Client: The target is the ArnR1-like winged helix-turn-helix domain-containing protein from Sulfolobaceae.

Target sequence: MTYGYNIFTVIKFSDNVYKLQLIYYSMQLERRKRGTMEIMFDILRNCEPKCGITRVIYGAGINYVVAQKYLDQLVKVGALNIKTENDRKIYEITEKGKLLRTHIEEFIKIRENLYSAKEKVSELLRTDSE

Starting nanobody: QVQLVESGGGLVQPGGSLRLSCAASGFAFFFFKMNWVRQPPGKGLEWVSGINGDGDDTTYADSVEGRFTIIRDNDKKMVYLQMTSLKTEDTAVYYCAREFDFGYPPNLEFMDVEGQGTQVTVSS

Predicted structure:
């Protein structure tokens, strides 16, 4: 996968939803680039009750530049507090951050269940003797 | 309140250029993919282009690739669409849309279109 594609984003209206679903399922068998909400979730779940940037880099599987961008934005929206301990930046998850983490996780699970259910219905309605 | 305000449309001749702007406010802009979609006269919405939160991953519909460029400025919370080599087929109302980026391909059903759009008319 080159440049961490967000699932080969050739996007058209509903007439191409089937094609996009096939591309998505193919990518589930291979590594895919995470979306920004997934990266945010991975950071937040590695920051309870607190974290430094090293924990974020390894725990969320992102590089320093990406980690710094996300951490700065999470502080700005109030999902993390920042403070200095022994001349190092420490981030602490807020109540808003915990709610955000929980709702992102819920959304991911609902989405997965939606697509799983759709695939089961499609499989049961398949006919080989057309 | 979430707001997306499009501007920069107008009347141009075929082969001309325009730059559209979208001013975003009321949400954490960095965490959203941003898209341009358009509605030609008498037709439904058509996706045009998208850009991820970091701005390093851009995508285009086949009909505009090589002619249009999407740009975002996270400090100013702006999205732009630089259009060149305009054709009469590009005539439409253009909207910017935010997308919740969960790693899925963009789909209009997962995009929020909040603004009034900006009219682009390409006519000889």
């Amino acid at each position: 996968m080159t440049y961490g594609y967000n699932i080969f984003t050739v996007i058209k209206f509903s007439d191409n939803v089937y094609k996009l679903q096939l591309i998505y399922y193919s990518m589930q068998l291979e590594r895919r680039k995470r979306g920004t909400m997934e990266i945010m979730f991975d950071i937040l779940r590695n920051c309870e009750p607190k974290c430094g940037i090293t924990r974020v880099i390894y725990g969320a599987g992102i590089n320093y530049v990406v980690a710094q961008k996300y951490l700065d934005q999470l502080v700005k929206v109030g999902a993390l507090n920042i403070k200095t301990e022994n001349d190092r930046k420490i981030y602490e998850i807020t109540e808003k951050g915990k709610l955000l983490r929980t709702h992102i996780e819920e959304f991911i699970k609902i989405r997965e269940n939606l697509y799983s259910a759709k695939e089961k219905v499609s499989e049961l309605l398949r006919t080989d003797s057309e | 309140q979430v707001q997306l305000v499009e501007s920069g449309g107008g009347l141009v001749q075929p082969g001309g250029s325009l730059r559209l702007s979208c001013a975003a406010s009321g949400f954490a802009f960095f965490f959203f993919k941003m898209n341009w979609v358009r509605q030609p006269p008498g037709k439904g919405l058509e996706w045009v282009s998208g850009i991820n939160g970091d701005g390093d991953d851009t995508t285009y519909a086949d009909s505009v690739e090589g002619r249009f460029t999407i740009i975002r400025d996270n400090d100013k919370k702006m999205v732009y669409l630089q259009m060149t080599s305009l054709k009469t087929e590009d005539t439409a109302v253009y909207y910017c849309a935010r997308e919740f980026d969960f790693g899925y391909p963009p789909n209009l059903e997962f995009m929020d279109v909040e603004g009034q759009g900006t009219q682009v008319t390409v006519s000889s």

Every structure here is predicted, and every verdict on binding is computed from those structures, not measured.

The first design combines Phe31Ser and Tyr104Arg in the binder. What happens?

Consultant: Phe31 lies against the target's Met40, Tyr70, Gln73 and Leu74, with a backbone hydrogen bond to Thr36, while Tyr104 meets target Tyr24 and Arg111. Predicted affinity decreases, so the starting design stays. The variant cannot be placed reliably on the target. Serine may be too small and polar for Phe31's largely hydrophobic patch, but either replacement could be responsible.

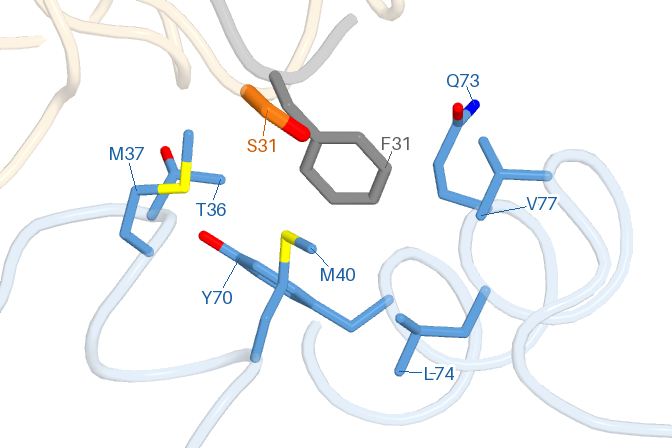
Phe31Ser, with the old side chain gray, the new one orange, and target residues including Met40, Tyr70 and Leu74 blue. Dashes in these pictures mark polar contacts in a single prediction; the text follows the consensus of the predictions, so the two can differ.

Client: What about Asp57Glu with Leu108Pro?

Consultant: Asp57 grazes target Lys33, and Leu108 has no lasting contact. Predicted binding is essentially unchanged, so neither is kept. In a shifted pose, the longer Glu57 forms a salt bridge with Lys33 and Pro108 meets target Gln21, without net benefit.

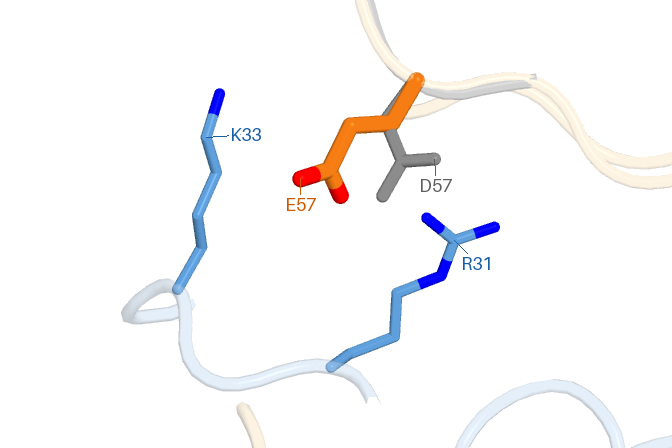
Asp57Glu near target Arg31 and Lys33, with the old binder overlaid on the new pose.

Client: And Phe31Leu with Tyr104Gln?

Consultant: These remove the rings facing target Met40 and Arg111, respectively. Expected affinity holds level, and the starting design remains. The binder shifts, with Leu31 retaining target Thr36, Met40 and Tyr70, and Gln104 only brushing Arg111 and Tyr115. Leucine probably preserves enough hydrophobic bulk.

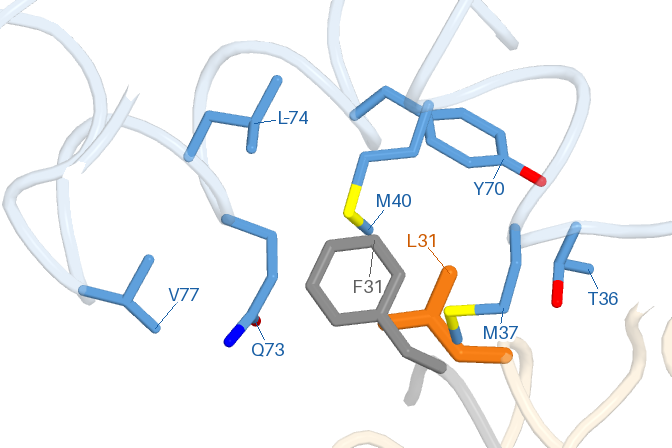
Phe31Leu among target Thr36, Met40, Tyr70 and Leu74.

Client: How do Gly103Asp and Leu108Phe fare?

Consultant: Gly103 skims target Arg32, Gly35, Glu38 and Arg111, while Leu108 lacks a steady partner. The design is predicted to bind about as well, and is set aside. Asp103 reaches target Arg32 and Lys33, and Phe108 meets Lys12 and Phe13. However, the pose moves and binder Phe32 leaves target Met37, so gains and losses may cancel.

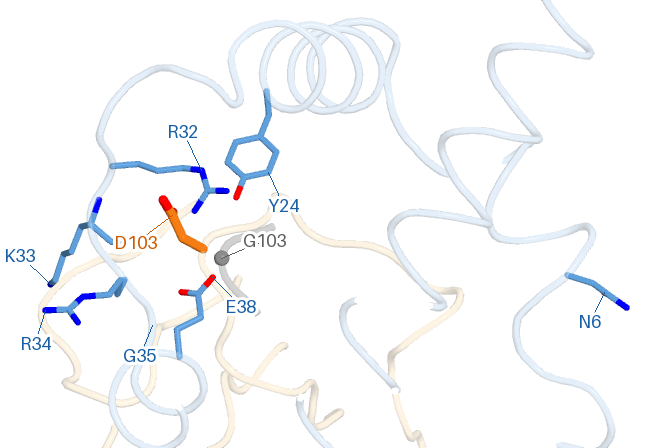
Gly103Asp with target Tyr24, Arg32, Lys33 and Glu38.

Client: What does Phe102Ser do alone?

Consultant: Phe102 rests against target Met37, Phe107 and Ile108, its backbone hydrogen-bonded to Arg111. Predicted affinity increases, making this the best design so far. Ser102 hydrogen-bonds to Arg111, and binder Asp101 gains contact with target Thr36 as the pose shifts. The smaller residue may let the loop settle differently, which need not mean the site dislikes a ring.

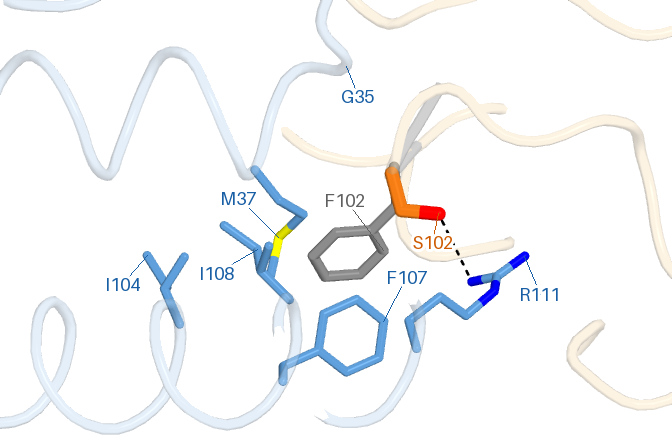
Phe102Ser beside target Met37, Phe107, Ile108 and Arg111.

Client: Building on that, what about Pro106Ser and Asn107Asp?

Consultant: Pro106 has no regular partner, and Asn107 just reaches target Tyr115. The pair is expected to help, and both carry forward. Ser106 makes no steady contact either, and Asp107 only grazes target Arg111, so the contacts explain little. A more flexible loop, or negative charge near a basic surface, might contribute.

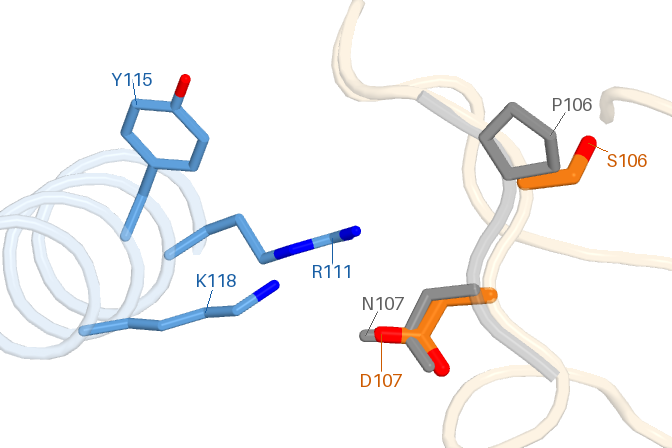
Pro106Ser and Asn107Asp with target Arg111, Tyr115 and Lys118.

Client: What follows from Asp101His?

Consultant: Asp101 lies along target Gly35 and Thr36, making backbone-to-backbone hydrogen bonds with Thr36 and Met37. Histidine is predicted to bind worse than the best design so far, so aspartate stays. His101 keeps those bonds, and contacts even appear elsewhere, leaving the decline unexplained. Perhaps negative charge matters near this basic stretch of target.

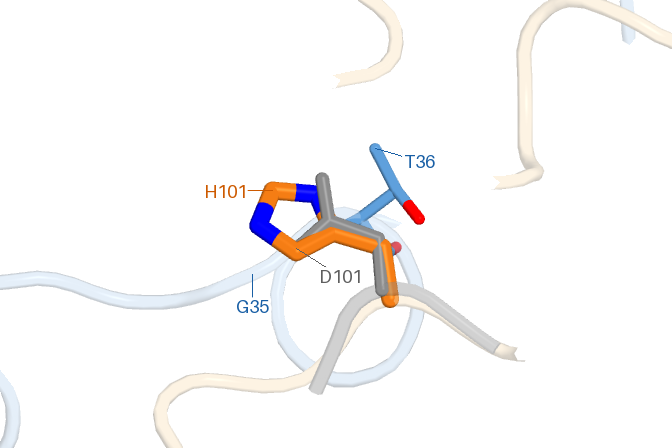
Asp101His at target Gly35 and Thr36, with the old binder overlaid on the new pose.

Client: And Asn52Thr with Phe110Tyr?

Consultant: Asn52 lightly contacts target Lys33, and Phe110 leans on target Arg111 and Leu114. This is expected to be a weaker binder and is dropped. Tyr110 keeps the same partners, while Thr52 has none. The Lys33 salt bridge passes from binder Asp56 to Asp57, and Ser102 loses its hydrogen bond to Arg111, so the cost may be indirect.

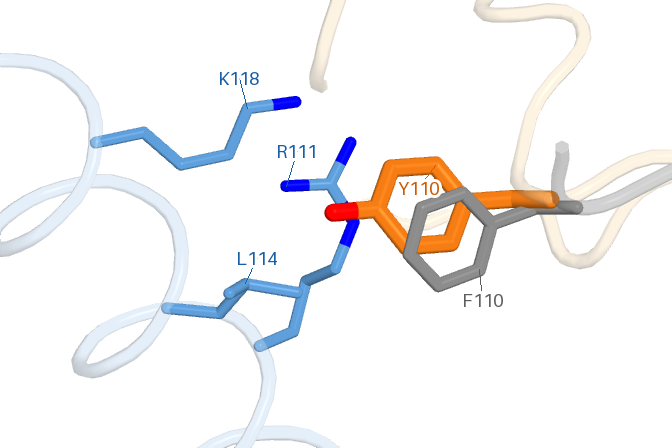
Phe110Tyr beside target Arg111, Leu114 and Lys118.

Client: How does Asp101Thr compare?

Consultant: Aspartate, as before, pairs its backbone with those of target Thr36 and Met37. Predicted affinity decreases sharply, and the replacement is discarded. Thr101 still hydrogen-bonds to both, but the backbone-to-backbone pairing is gone. Its branched side chain may distort the loop, in addition to removing the charge.

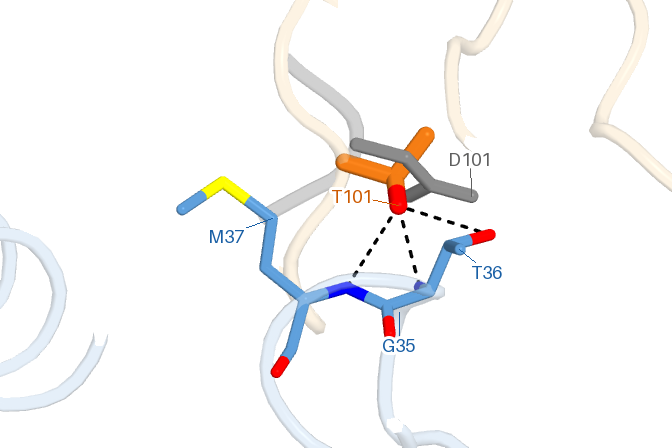
Asp101Thr against target Gly35, Thr36 and Met37.

Client: What about Phe30Ala and Asp56Gly?

Consultant: Phe30 covers target Lys69, Tyr70 and Gln73, and Asp56 forms the salt bridge with target Lys33. Together the replacements are expected to hurt greatly, so neither stays. Ala30 merely brushes target Thr36, and Gly56 has no stable contact. Losing the ring, the charge pair or both probably accounts for it.

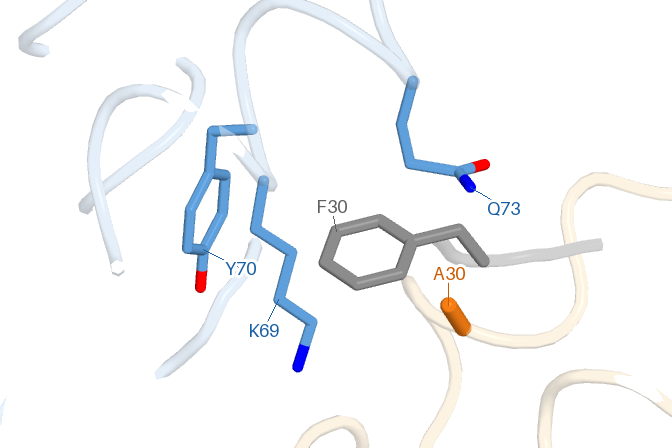
Phe30Ala with target Lys69, Tyr70 and Gln73.

Client: And Asp56Ile with Asp101Gly?

Consultant: These aspartates hold target Lys33 and the Thr36–Met37 backbone, respectively. The design is predicted to bind worse and is not adopted. Ile56 loses the salt bridge, Gly101 makes only glancing contacts, and the pose shifts. Glycine may be too flexible to maintain the backbone pairing, though its effect is not isolated.

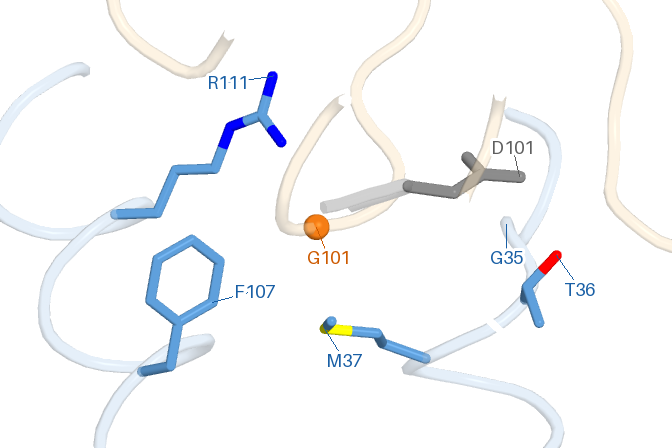
Asp101Gly near target Thr36, Met37, Phe107 and Arg111.

Client: What do Asp101Ser and Tyr104Glu give?

Consultant: Asp101 holds that same backbone, and Tyr104 now lies against target Arg32, Arg111 and Tyr115. A much weaker binder is expected, so the best design so far stands. Ser101 preserves the pairing and Glu104 forms a salt bridge with Arg32, although binder Phe30 loses target Lys69. The contacts do not readily explain so large a fall.

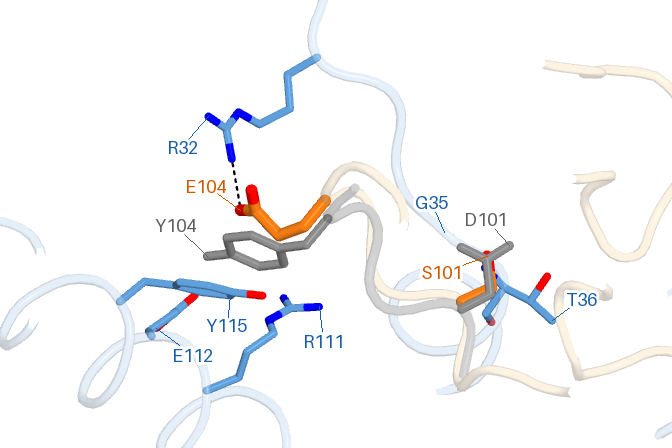
Asp101Ser and Tyr104Glu with target Arg32, Thr36, Arg111 and Tyr115.

Client: How about Asp54Phe with Ser102Phe?

Consultant: Asp54 now only skims target Tyr70, while Ser102 contacts target Phe107 and hydrogen-bonds to Arg111. Predicted affinity increases, and this becomes the best design so far. Phe54 settles against target Val66 and Lys69, and the restored Phe102 covers Met37, Phe107, Ile108 and Arg111. Both plausibly bury more nonpolar surface. Since serine is favored at 102 in the starting background, either Phe54 supplies the gain or the altered loop now suits a ring.

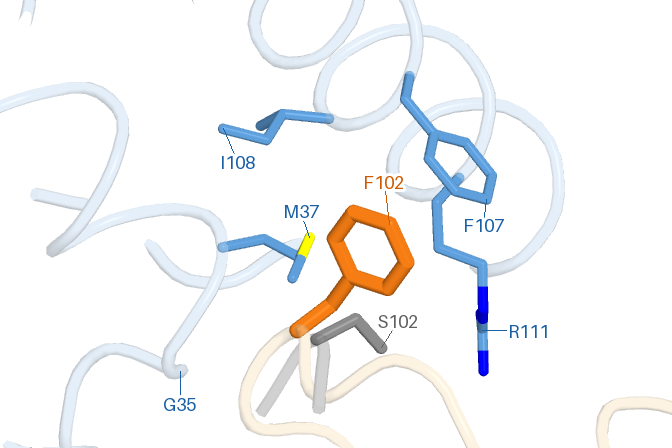
Ser102Phe among target Met37, Phe107, Ile108 and Arg111.

Client: From there, what about Phe30Ile and Asp56Gln?

Consultant: Phe30 contacts target Tyr70 and Gln73, and Asp56 still pairs with target Lys33. The design is predicted to bind far worse and is dropped. Ile30 reaches only Gln73, and neutral Gln56 loses the salt bridge. Hydrophobicity alone may not substitute for a flat ring.

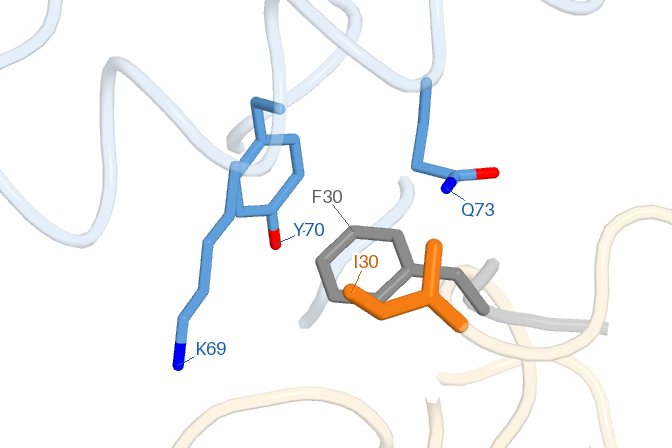
Phe30Ile beside target Lys69, Tyr70 and Gln73.

Client: And Phe30Asn with Phe100Asn?

Consultant: Phe30 sits on target Tyr70 and Gln73, and Phe100 on target Met37 and Phe107. Expected affinity decreases steeply, so both rings stay. No dependable pose emerges, leaving the new contacts unknown. Small polar amides probably cover these surfaces poorly.

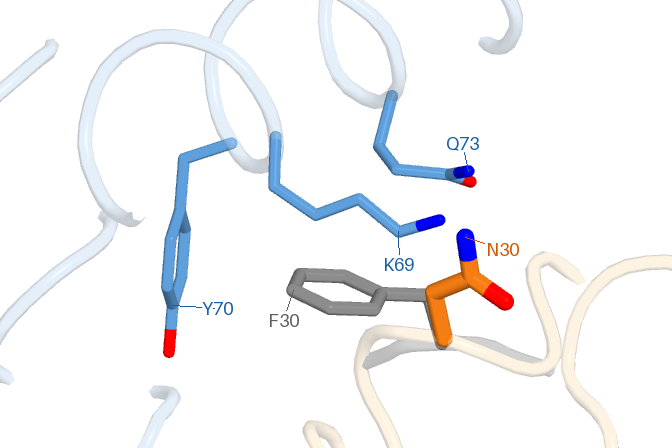
Phe30Asn near target Lys69, Tyr70 and Gln73, with the variant overlaid on the earlier design's pose.

Client: What happens with Phe30Tyr and Asp56Gln?

Consultant: Again, Phe30 touches target Tyr70 and Gln73, and Asp56 pairs with Lys33. The replacements are expected to hurt and are not kept. Tyr30 retains only Gln73, Gln56 has no steady partner, and binder Phe54 trades target Val66 for Tyr70. The decline is smaller than with isoleucine alongside the same Gln56, suggesting that position 30 prefers an aromatic ring.

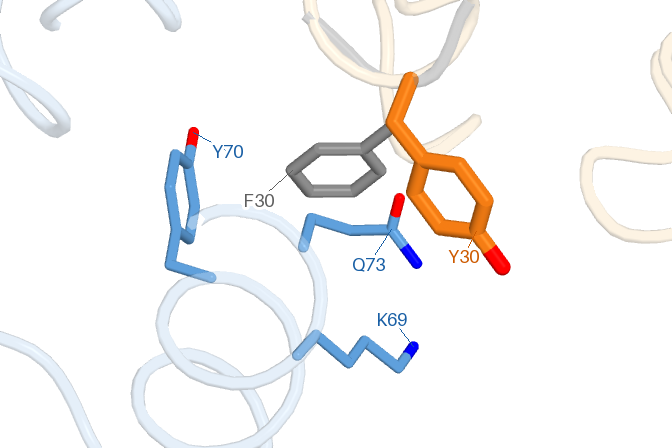
Phe30Tyr beside target Lys69, Tyr70 and Gln73.

Client: Which design is best overall?

Consultant: The one carrying Asp54Phe, Pro106Ser and Asn107Asp, with phenylalanine restored at 102. It is predicted to bind far better than the start, with a confidently modelled interface.

Final sequence: QVQLVESGGGLVQPGGSLRLSCAASGFAFFFFKMNWVRQPPGKGLEWVSGINGFGDDTTYADSVEGRFTIIRDNDKKMVYLQMTSLKTEDTAVYYCAREFDFGYPSDLEFMDVEGQGTQVTVSS

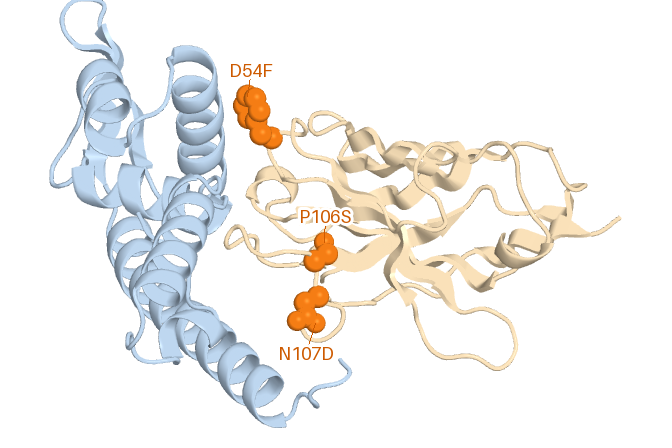
The final complex, with the target pale blue, the binder pale orange and side chains that differ from the start as orange spheres.

Client: What does this target want from a binder?

Consultant: The predictions favor large hydrophobic side chains on two helical surfaces. Binder Phe30, Phe31 and Phe54 cover the target patch around Met40, Val66, Tyr70 and Leu74, with leucine apparently tolerated at 31. Binder Phe100, Phe102 and Phe110 cover target Met37, Phe107, Ile108, Arg111 and Leu114, although serine can also serve at 102.

Between these surfaces, they favor Asp101 paired with the target backbone at Thr36 and Met37, as every design replacing it has lower predicted affinity. Acidic residues also suit binder positions 56 and 107, which form salt bridges with target Lys33 and Lys118, though neither is changed alone.

The predictions argue against small or polar residues at 30, 31 and 100, and against neutralizing 56, all on evidence from paired replacements. They also caution that an added contact or salt bridge need not raise expected affinity.